Nanobody design notes for a MarR family repressor

The nanobody covers a patch of helices and short loops on the MarR family 2-MHQ and catechol resistance regulon transcriptional repressor from Microbacteriaceae. This surface mixes hydrophobic side chains with charged ones and stretches of accessible backbone.

Target sequence: MLRFIHAVAQEGAAELREFGLTPAQYQLLVQVGRRPGVAQWQLVEAFGVTKGNVSQLVKRLEQAGLVERARVKASDELSLTDSGRALLERVMPAHDEFMDRQFAALDRGELDTLMRLIMRLARP

Starting nanobody (VHH, 125 residues): EVQLVESGGGLVQPGGSLRLSCAASGFDPGYIIIAWFRQAPGKEREGVSGIVVALGSTYYADSVKGRFTISSDNAKNTVYLQMNSLRPEDTAVYYCARLKTVRITDLGPENVDYWGKGTLVTVSS

The two are predicted to dock like this:
């Protein structure tokens, strides 16, 4: 299992580099797209990293014109720009198809079941 | 309103260096890929290198990897191509271009929506 996860992560990162993205940048875009208006501190839980690392990622993607922030009280709320949404609409299907090929031994039903089982093992 | 203006071409001896500049204006902020293409006499335009401007991510064709470096100065809205260890086969008109794709590896001319006018680089004794 560990060798498979490592190989998939390496090949996934290589595929994302064709879009000029690191895995962390891609995951931030995905999380913000799923949760419009998410506060920056809420992303720390999703990444399992320091708030400093999340802040740097947000800054880079904001400078790239892919993410925007709005000040709401003492917090910055994040959303995708039109450019960020357009990029994700192109990249996500291609990346999903690439990842599906890594699991080609499983049919769609088996893959869906695997994902549900993994999520049940993750904390509720 | 999009403008790409190349400069820095000229005559250089083999093994020499040259830096090309591309002044880019009229772009909205965002995900922008600027690339350098070149066209030798009698050949098709070929992609040389590309950069995601705000992110700094780069890509190089195998023929120039290790010799050319693409970079950007976002404060000046300028993309550079530093060409080192130049060879006679690098002789070409070099074009600055904006890609209409989101893949930095898509360096075919069909993936370009804006071209500069070109700057000539001649590598000759």
């Amino acid at each position: 299992m560990l060798r498979f996860i490592h190989a998939v992560a390496q090949e996934g990162a290589a595929e994302l580099r064709e879009f000029g993205l690191t895995p962390a940048q891609y995951q931030l875009l995905v999380q913000v797209g799923r949760r419009p208006g998410v506060a920056q501190w809420q992303l720390v839980e999703a990444f399992g990293v320091t708030k400093g690392n999340v802040s740097q990622l947000v800054k880079r993607l904001e400078q790239a014109g892919l993410v925007e922030r709005a000040r709401v009280k003492a917090s910055d709320e994040l959303s995708l720009t039109d450019s960020g949404r357009a990029l994700l609409e192109r990249v996500m299907p291609a990346h999903d198809e690439f990842m599906d090929r890594q699991f080609a031994a499983l049919d769609r039903g088996e893959l869906d079941t695997l994902m549900r089982l993994i999520m049940r093992l993750a904390r509720p | 309103e999009v403008q790409l203006v190349e400069s820095g071409g000229g005559l250089v001896q083999p093994g020499g260096s040259l830096r090309l500049s591309c002044a880019a204006s009229g772009f909205d902020p965002g995900y922008i890929i600027i690339a350098w293409f070149r066209q030798a006499p009698g050949k098709e335009r070929e992609g040389v290198s590309g950069i995601v401007v705000a992110l700094g991510s780069t890509y190089y064709a195998d023929s120039v990897k290790g010799r050319f470096t693409i970079s950007s100065d976002n404060a000046k809205n300028t993309v550079y191509l530093q060409m080192n260890s130049l060879r006679p086969e690098d002789t070409a008109v070099y074009y600055c271009a904006r890609l209409k794709t989101v893949r930095i590896t898509d360096l075919g001319p069909e993936n370009v929506d804006y071209w500069g006018k070109g700057t000539l680089v001649t590598v000759s004794s």

Residues are numbered sequentially along each chain, not by an antibody scheme. All structures here are predicted, and every effect on binding is computed from them rather than measured.

Round 1. Per the model, I104Y in CDR3 probably impairs recognition of the target severely. In the starting design, Ile104 lies against target Glu18, and their backbones share a hydrogen bond. With tyrosine, no reliable binding arrangement emerges. The ring may be too bulky for such a close approach of the two chains.

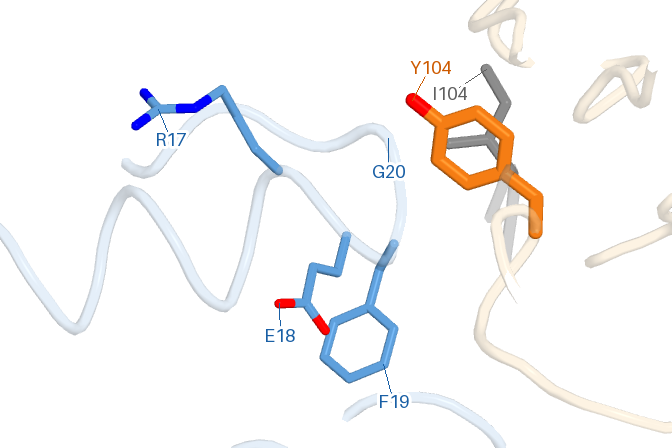
I104Y, with the old side chain gray, the new one orange, and target Arg17, Glu18, Phe19 and Gly20 blue. The close-ups each come from a single predicted structure, whose polar contacts are dashed; the description keeps to bonds found in a majority of the models.

Round 2. After V102S and I104N in CDR3, the binder is predicted to hold the target far more loosely than the working design, still the starting sequence. Val102 rests against target Phe19, Leu87 and Arg90, and Ile104 against Glu18. The variant cannot be placed with confidence. Polar side chains plausibly weaken this packing, though neither change is isolated.

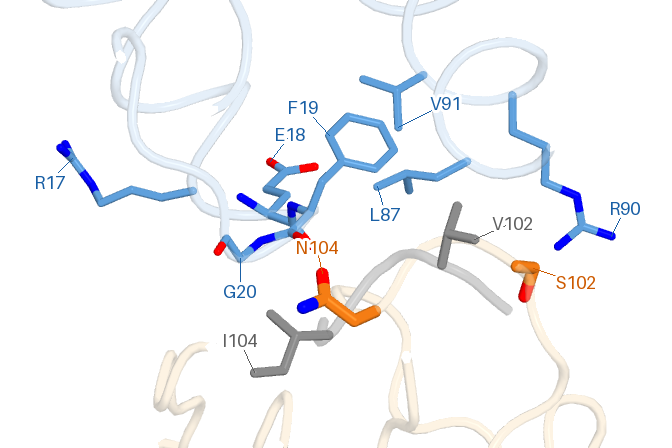
V102S and I104N laid onto the earlier design's pose, with target residues including Glu18, Phe19, Leu87 and Arg90.

Round 3. Should the binder carry G30R in CDR1 and R103Y in CDR3, its predicted affinity will fall sharply. Gly30 only grazes target Ala64, Gly65 and Ser83, while Arg103 forms a salt bridge with target Glu18 and leans on Phe19. No dependable complex results. Tyrosine cannot supply the charge, and arginine may crowd the glycine's site, so either could be responsible.

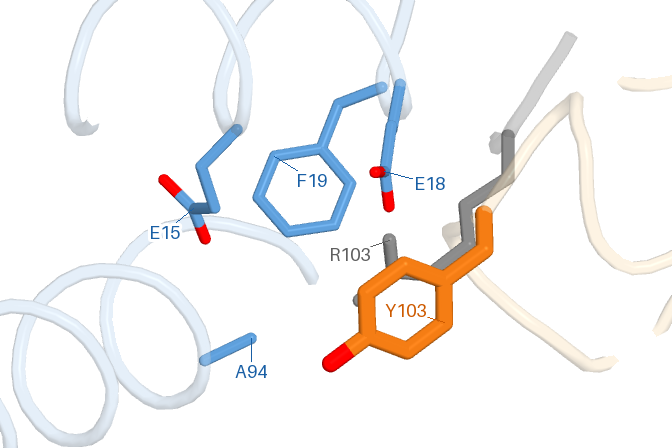
R103Y with target Glu15, Glu18, Phe19 and Ala94.

Round 4. Per the model, V52N in CDR2 with K100V in CDR3 probably does great harm to recognition. Val52 brushes target Phe19 and Gly20, and the Lys100 backbone hydrogen-bonds to target Arg90. The variant's placement is uncertain, and these modest contacts do not readily explain so large a loss.

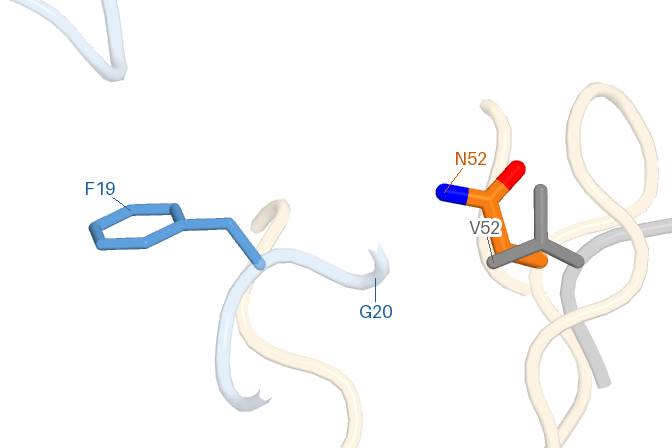
V52N beside target Phe19 and Gly20.

Round 5. After S57K in CDR2 and R103H, the modelled hold is much looser than the working design's. Ser57 sits against target Gly20 and hydrogen-bonds to its backbone. Lysine may be too long there, and histidine, shorter than arginine and mostly neutral, is unlikely to keep the salt bridge to target Glu18. Without a trustworthy structure, both explanations remain tentative.

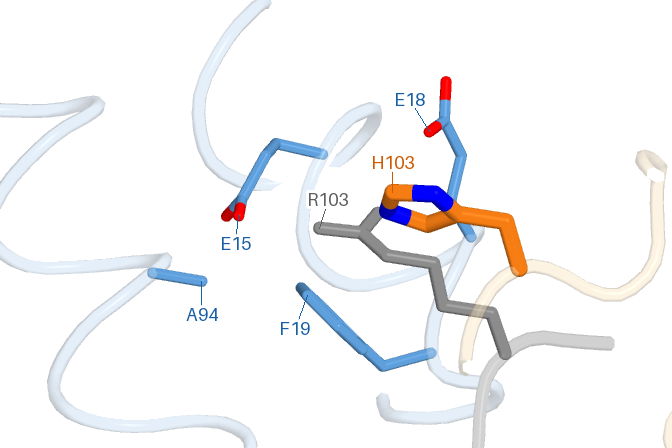
R103H with target Glu15, Glu18, Phe19 and Ala94.

Round 6. Should the binder carry T105L in CDR3, its affinity is expected to drop steeply. Thr105 lies against target Glu18, whereas the leucine variant finds no convincing fit. A small side chain with a hydroxyl may suit this acidic neighbour better than a larger hydrocarbon does.

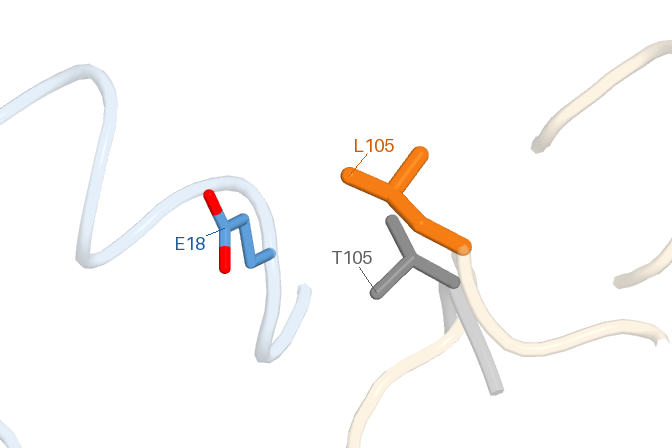
T105L beside target Glu18.

Round 7. Per the model, T105R probably impairs recognition, though less drastically than leucine. Threonine's contact with target Glu18 again gives way to an uncertain placement. A positive charge near the glutamate may offset part of the cost of a larger side chain. The working design remains the starting sequence.

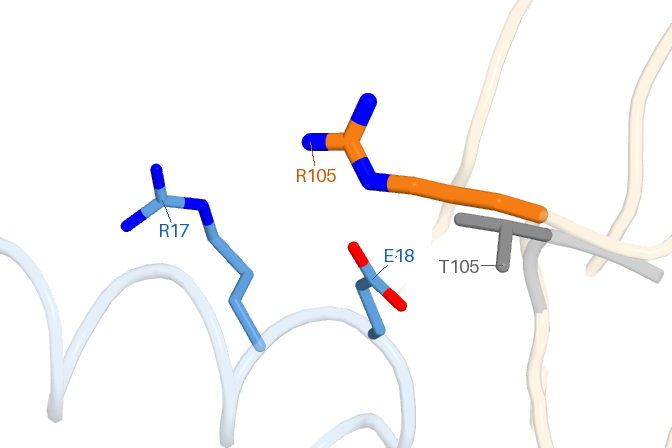
T105R with target Arg17 and Glu18.

Round 8. After K100R, the binder is predicted to hold on about as tightly as the working design. Arg100 makes the same hydrogen bond to target Arg90 as Lys100. That bond uses the binder's backbone, which may be why a similar long, basic side chain makes little difference. Lys100 stays.

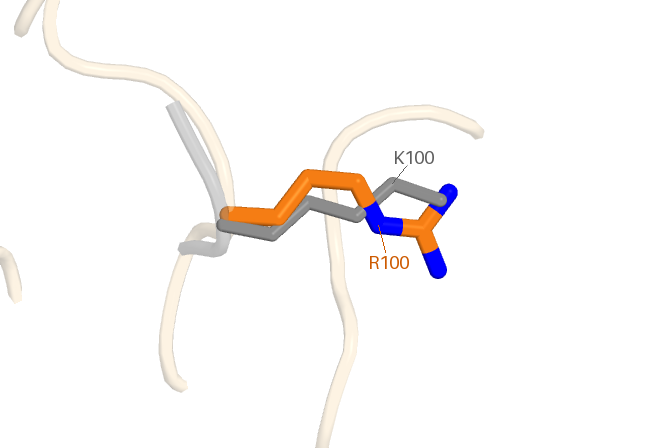
K100R, with no target residue near enough to draw.

Round 9. Should the binder carry V102Y, its computed affinity will rise. Tyr102 keeps valine's contacts with target Phe19, Leu87 and Arg90 and also reaches Ala86. In CDR1, the backbone of Tyr31 gains a hydrogen bond to target Ser83. The broad ring appears to cover this largely hydrophobic patch more fully. V102Y enters the working design.

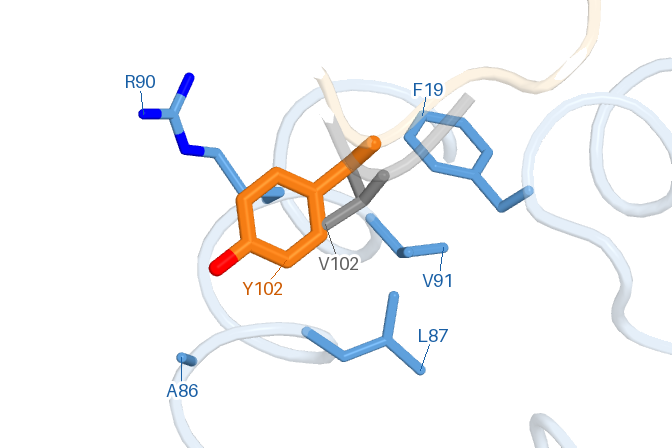
V102Y among target Phe19, Ala86, Leu87, Arg90 and Val91.

Round 10. Per the model, Y102I probably weakens recognition of the target. Ile102 still meets target Phe19, Leu87 and Arg90 but loses Ala86, leaving the same partners that valine has. This suggests that the ring's reach matters beyond simple hydrophobicity. Tyr102 stays.

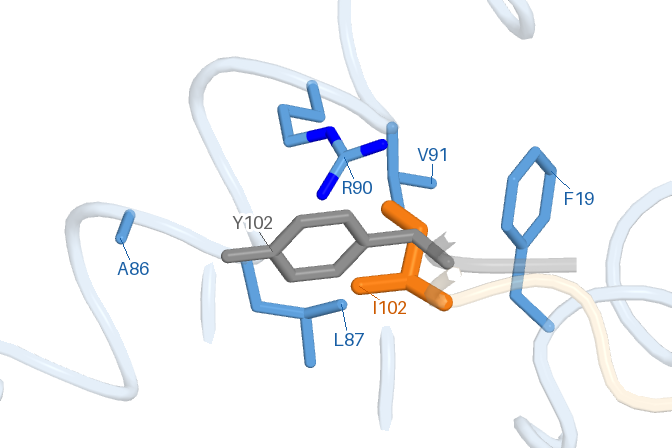
Y102I among target Phe19, Ala86, Leu87, Arg90 and Val91.

Round 11. After S57Y, the binder is expected to grip more loosely than the working design. Tyr57 touches target Thr22 as well as Gly20, but serine's hydrogen bond to the Gly20 backbone is gone. The added packing apparently does not make up for a small polar group fitted against this loop. Ser57 stays.

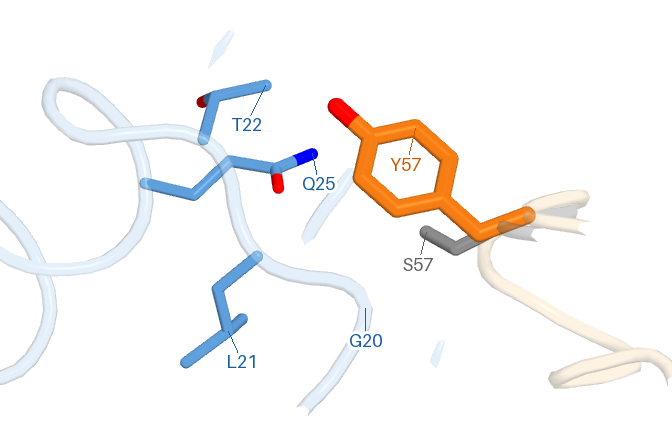
S57Y with target Gly20, Leu21, Thr22 and Gln25.

Round 12. Should the binder carry P29L in CDR1 together with V52I, its predicted affinity will fall. Pro29 skims target Ser83, while Leu29 has no lasting partner. Ile52, like valine, only brushes target Phe19 and Gly20. Binder Tyr31 gains packing against target Leu66 but loses its backbone bond to Ser83, so the cost may come indirectly, through a shift in CDR1. Neither change is kept.

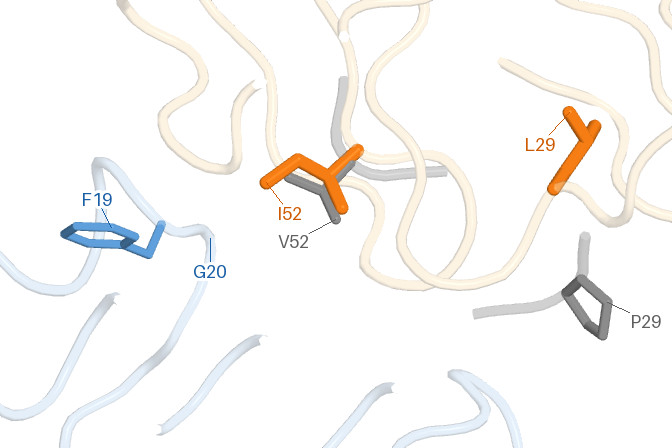
V52I and P29L, with target Phe19 and Gly20.

Round 13. Per the model, P29K with I104V probably enhances recognition. Lys29 makes no persistent contact, and Val104 preserves both the packing and the backbone bond with target Glu18. Elsewhere, binder Tyr31 gains contact with target Leu66, and binder Val52 and Leu55 settle against target Gly20, although Ser57 loses its hydrogen bond there. The binder seems to reseat slightly, an effect that cannot be assigned to either change alone. Both join the working design.

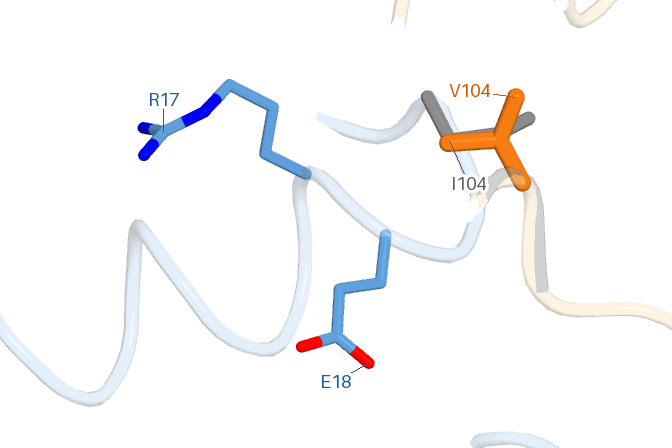
I104V beside target Arg17 and Glu18.

Round 14. After A54S in CDR2, the modelled hold is about as tight as the working design's. Ser54 keeps alanine's contact with target Ala64, and its backbone adds a hydrogen bond to target Arg60. Meanwhile binder Tyr31 loses its packing against target Leu66. Gain and loss may cancel, and Ala54 stays.

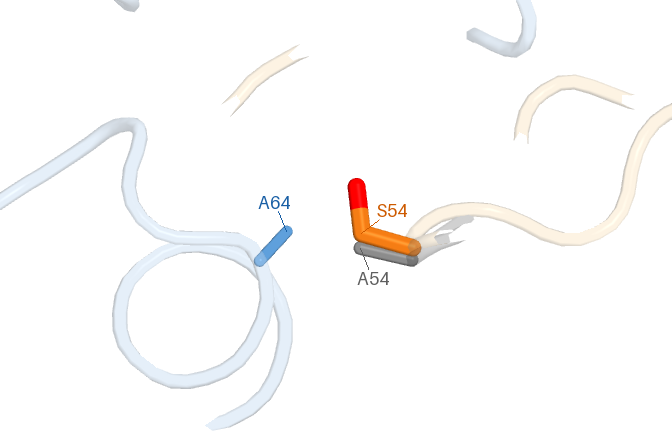
A54S beside target Ala64.

Round 15. Should the binder carry Y31H, its affinity is predicted to rise. His31 retains tyrosine's hydrogen bond to the backbone of target Phe19, its own backbone bond to target Ser83 and the contact with Leu87. It gives up packing against target Phe19 and Leu66, so the contacts alone do not explain the gain. Perhaps the smaller ring makes the same bonds with less strain. Y31H is carried forward.

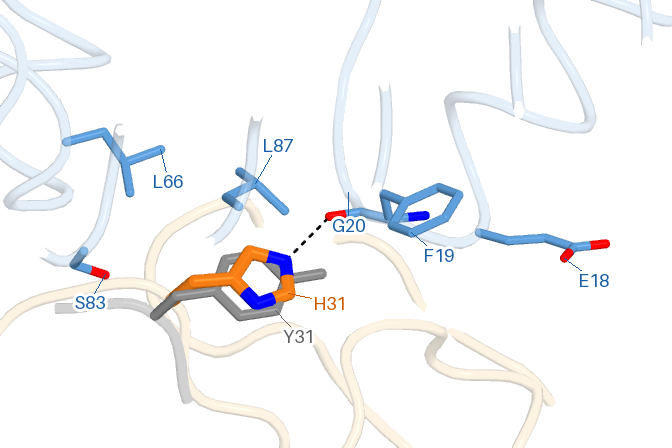
Y31H with target residues including Phe19, Leu66, Ser83 and Leu87.

Round 16. Per the model, G30M with V52S probably impairs recognition greatly. In the working design, Gly30 now shares a backbone-to-backbone hydrogen bond with target Ala64, and Val52 rests on target Gly20. The variant yields no credible complex. Methionine may obstruct the close backbone approach, serine may weaken the packing, or both. Neither is kept.

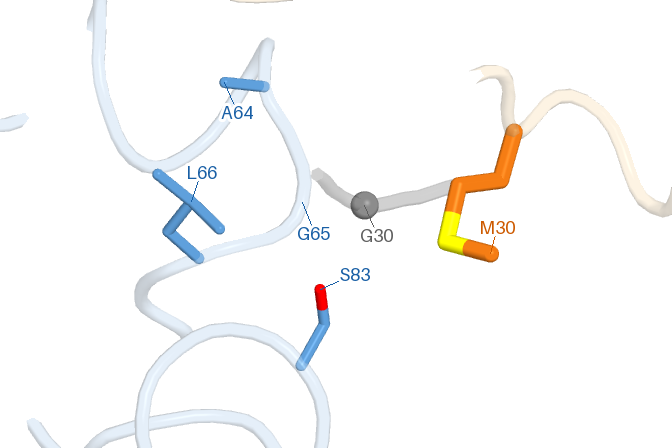
G30M laid onto the earlier design's pose, with target Ala64, Gly65, Leu66 and Ser83.

The best design carries P29K, Y31H, V102Y and I104V. It is predicted to bind far better than the start, with moderate confidence in the modelled interface.

Final sequence: EVQLVESGGGLVQPGGSLRLSCAASGFDKGHIIIAWFRQAPGKEREGVSGIVVALGSTYYADSVKGRFTISSDNAKNTVYLQMNSLRPEDTAVYYCARLKTYRVTDLGPENVDYWGKGTLVTVSS

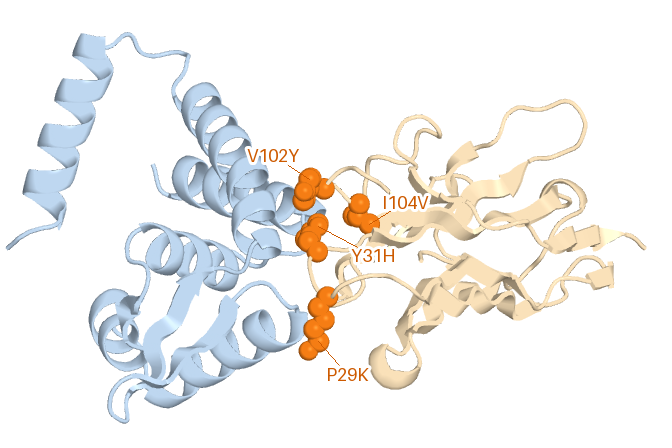
The whole final complex, with the target pale blue, the binder pale orange and side chains that differ from the start as orange spheres.

The predictions favor a binder that covers the target's Phe19 and Leu87 patch and surrounds it with hydrogen bonds, many involving backbone. At binder position 102, tyrosine, which extends to target Ala86, does better than valine or isoleucine. At position 31, the compact polar ring of histidine does better than tyrosine.

Around target Glu18, the favored arrangement has three CDR3 residues working together: Arg103 for the salt bridge, a small branched hydrophobe at 104 alongside the backbone bond, and Thr105, which both packs and hydrogen-bonds in the final model. Tyrosine at 104 and leucine or arginine at 105 are best avoided. Both variants lacking Arg103 fare very poorly, though each carries a second change.

Along the target's loops, the predictions favor keeping the close fit of binder Gly30 and Ala54 at target Ala64, and of binder Val52 and Ser57 at target Gly20, with binder Leu55 spanning both sites. Added bulk is risky here, as S57Y indicates directly and the paired changes at 30, 52 and 57 suggest. The one place where a larger side chain alone is predicted to help is position 102.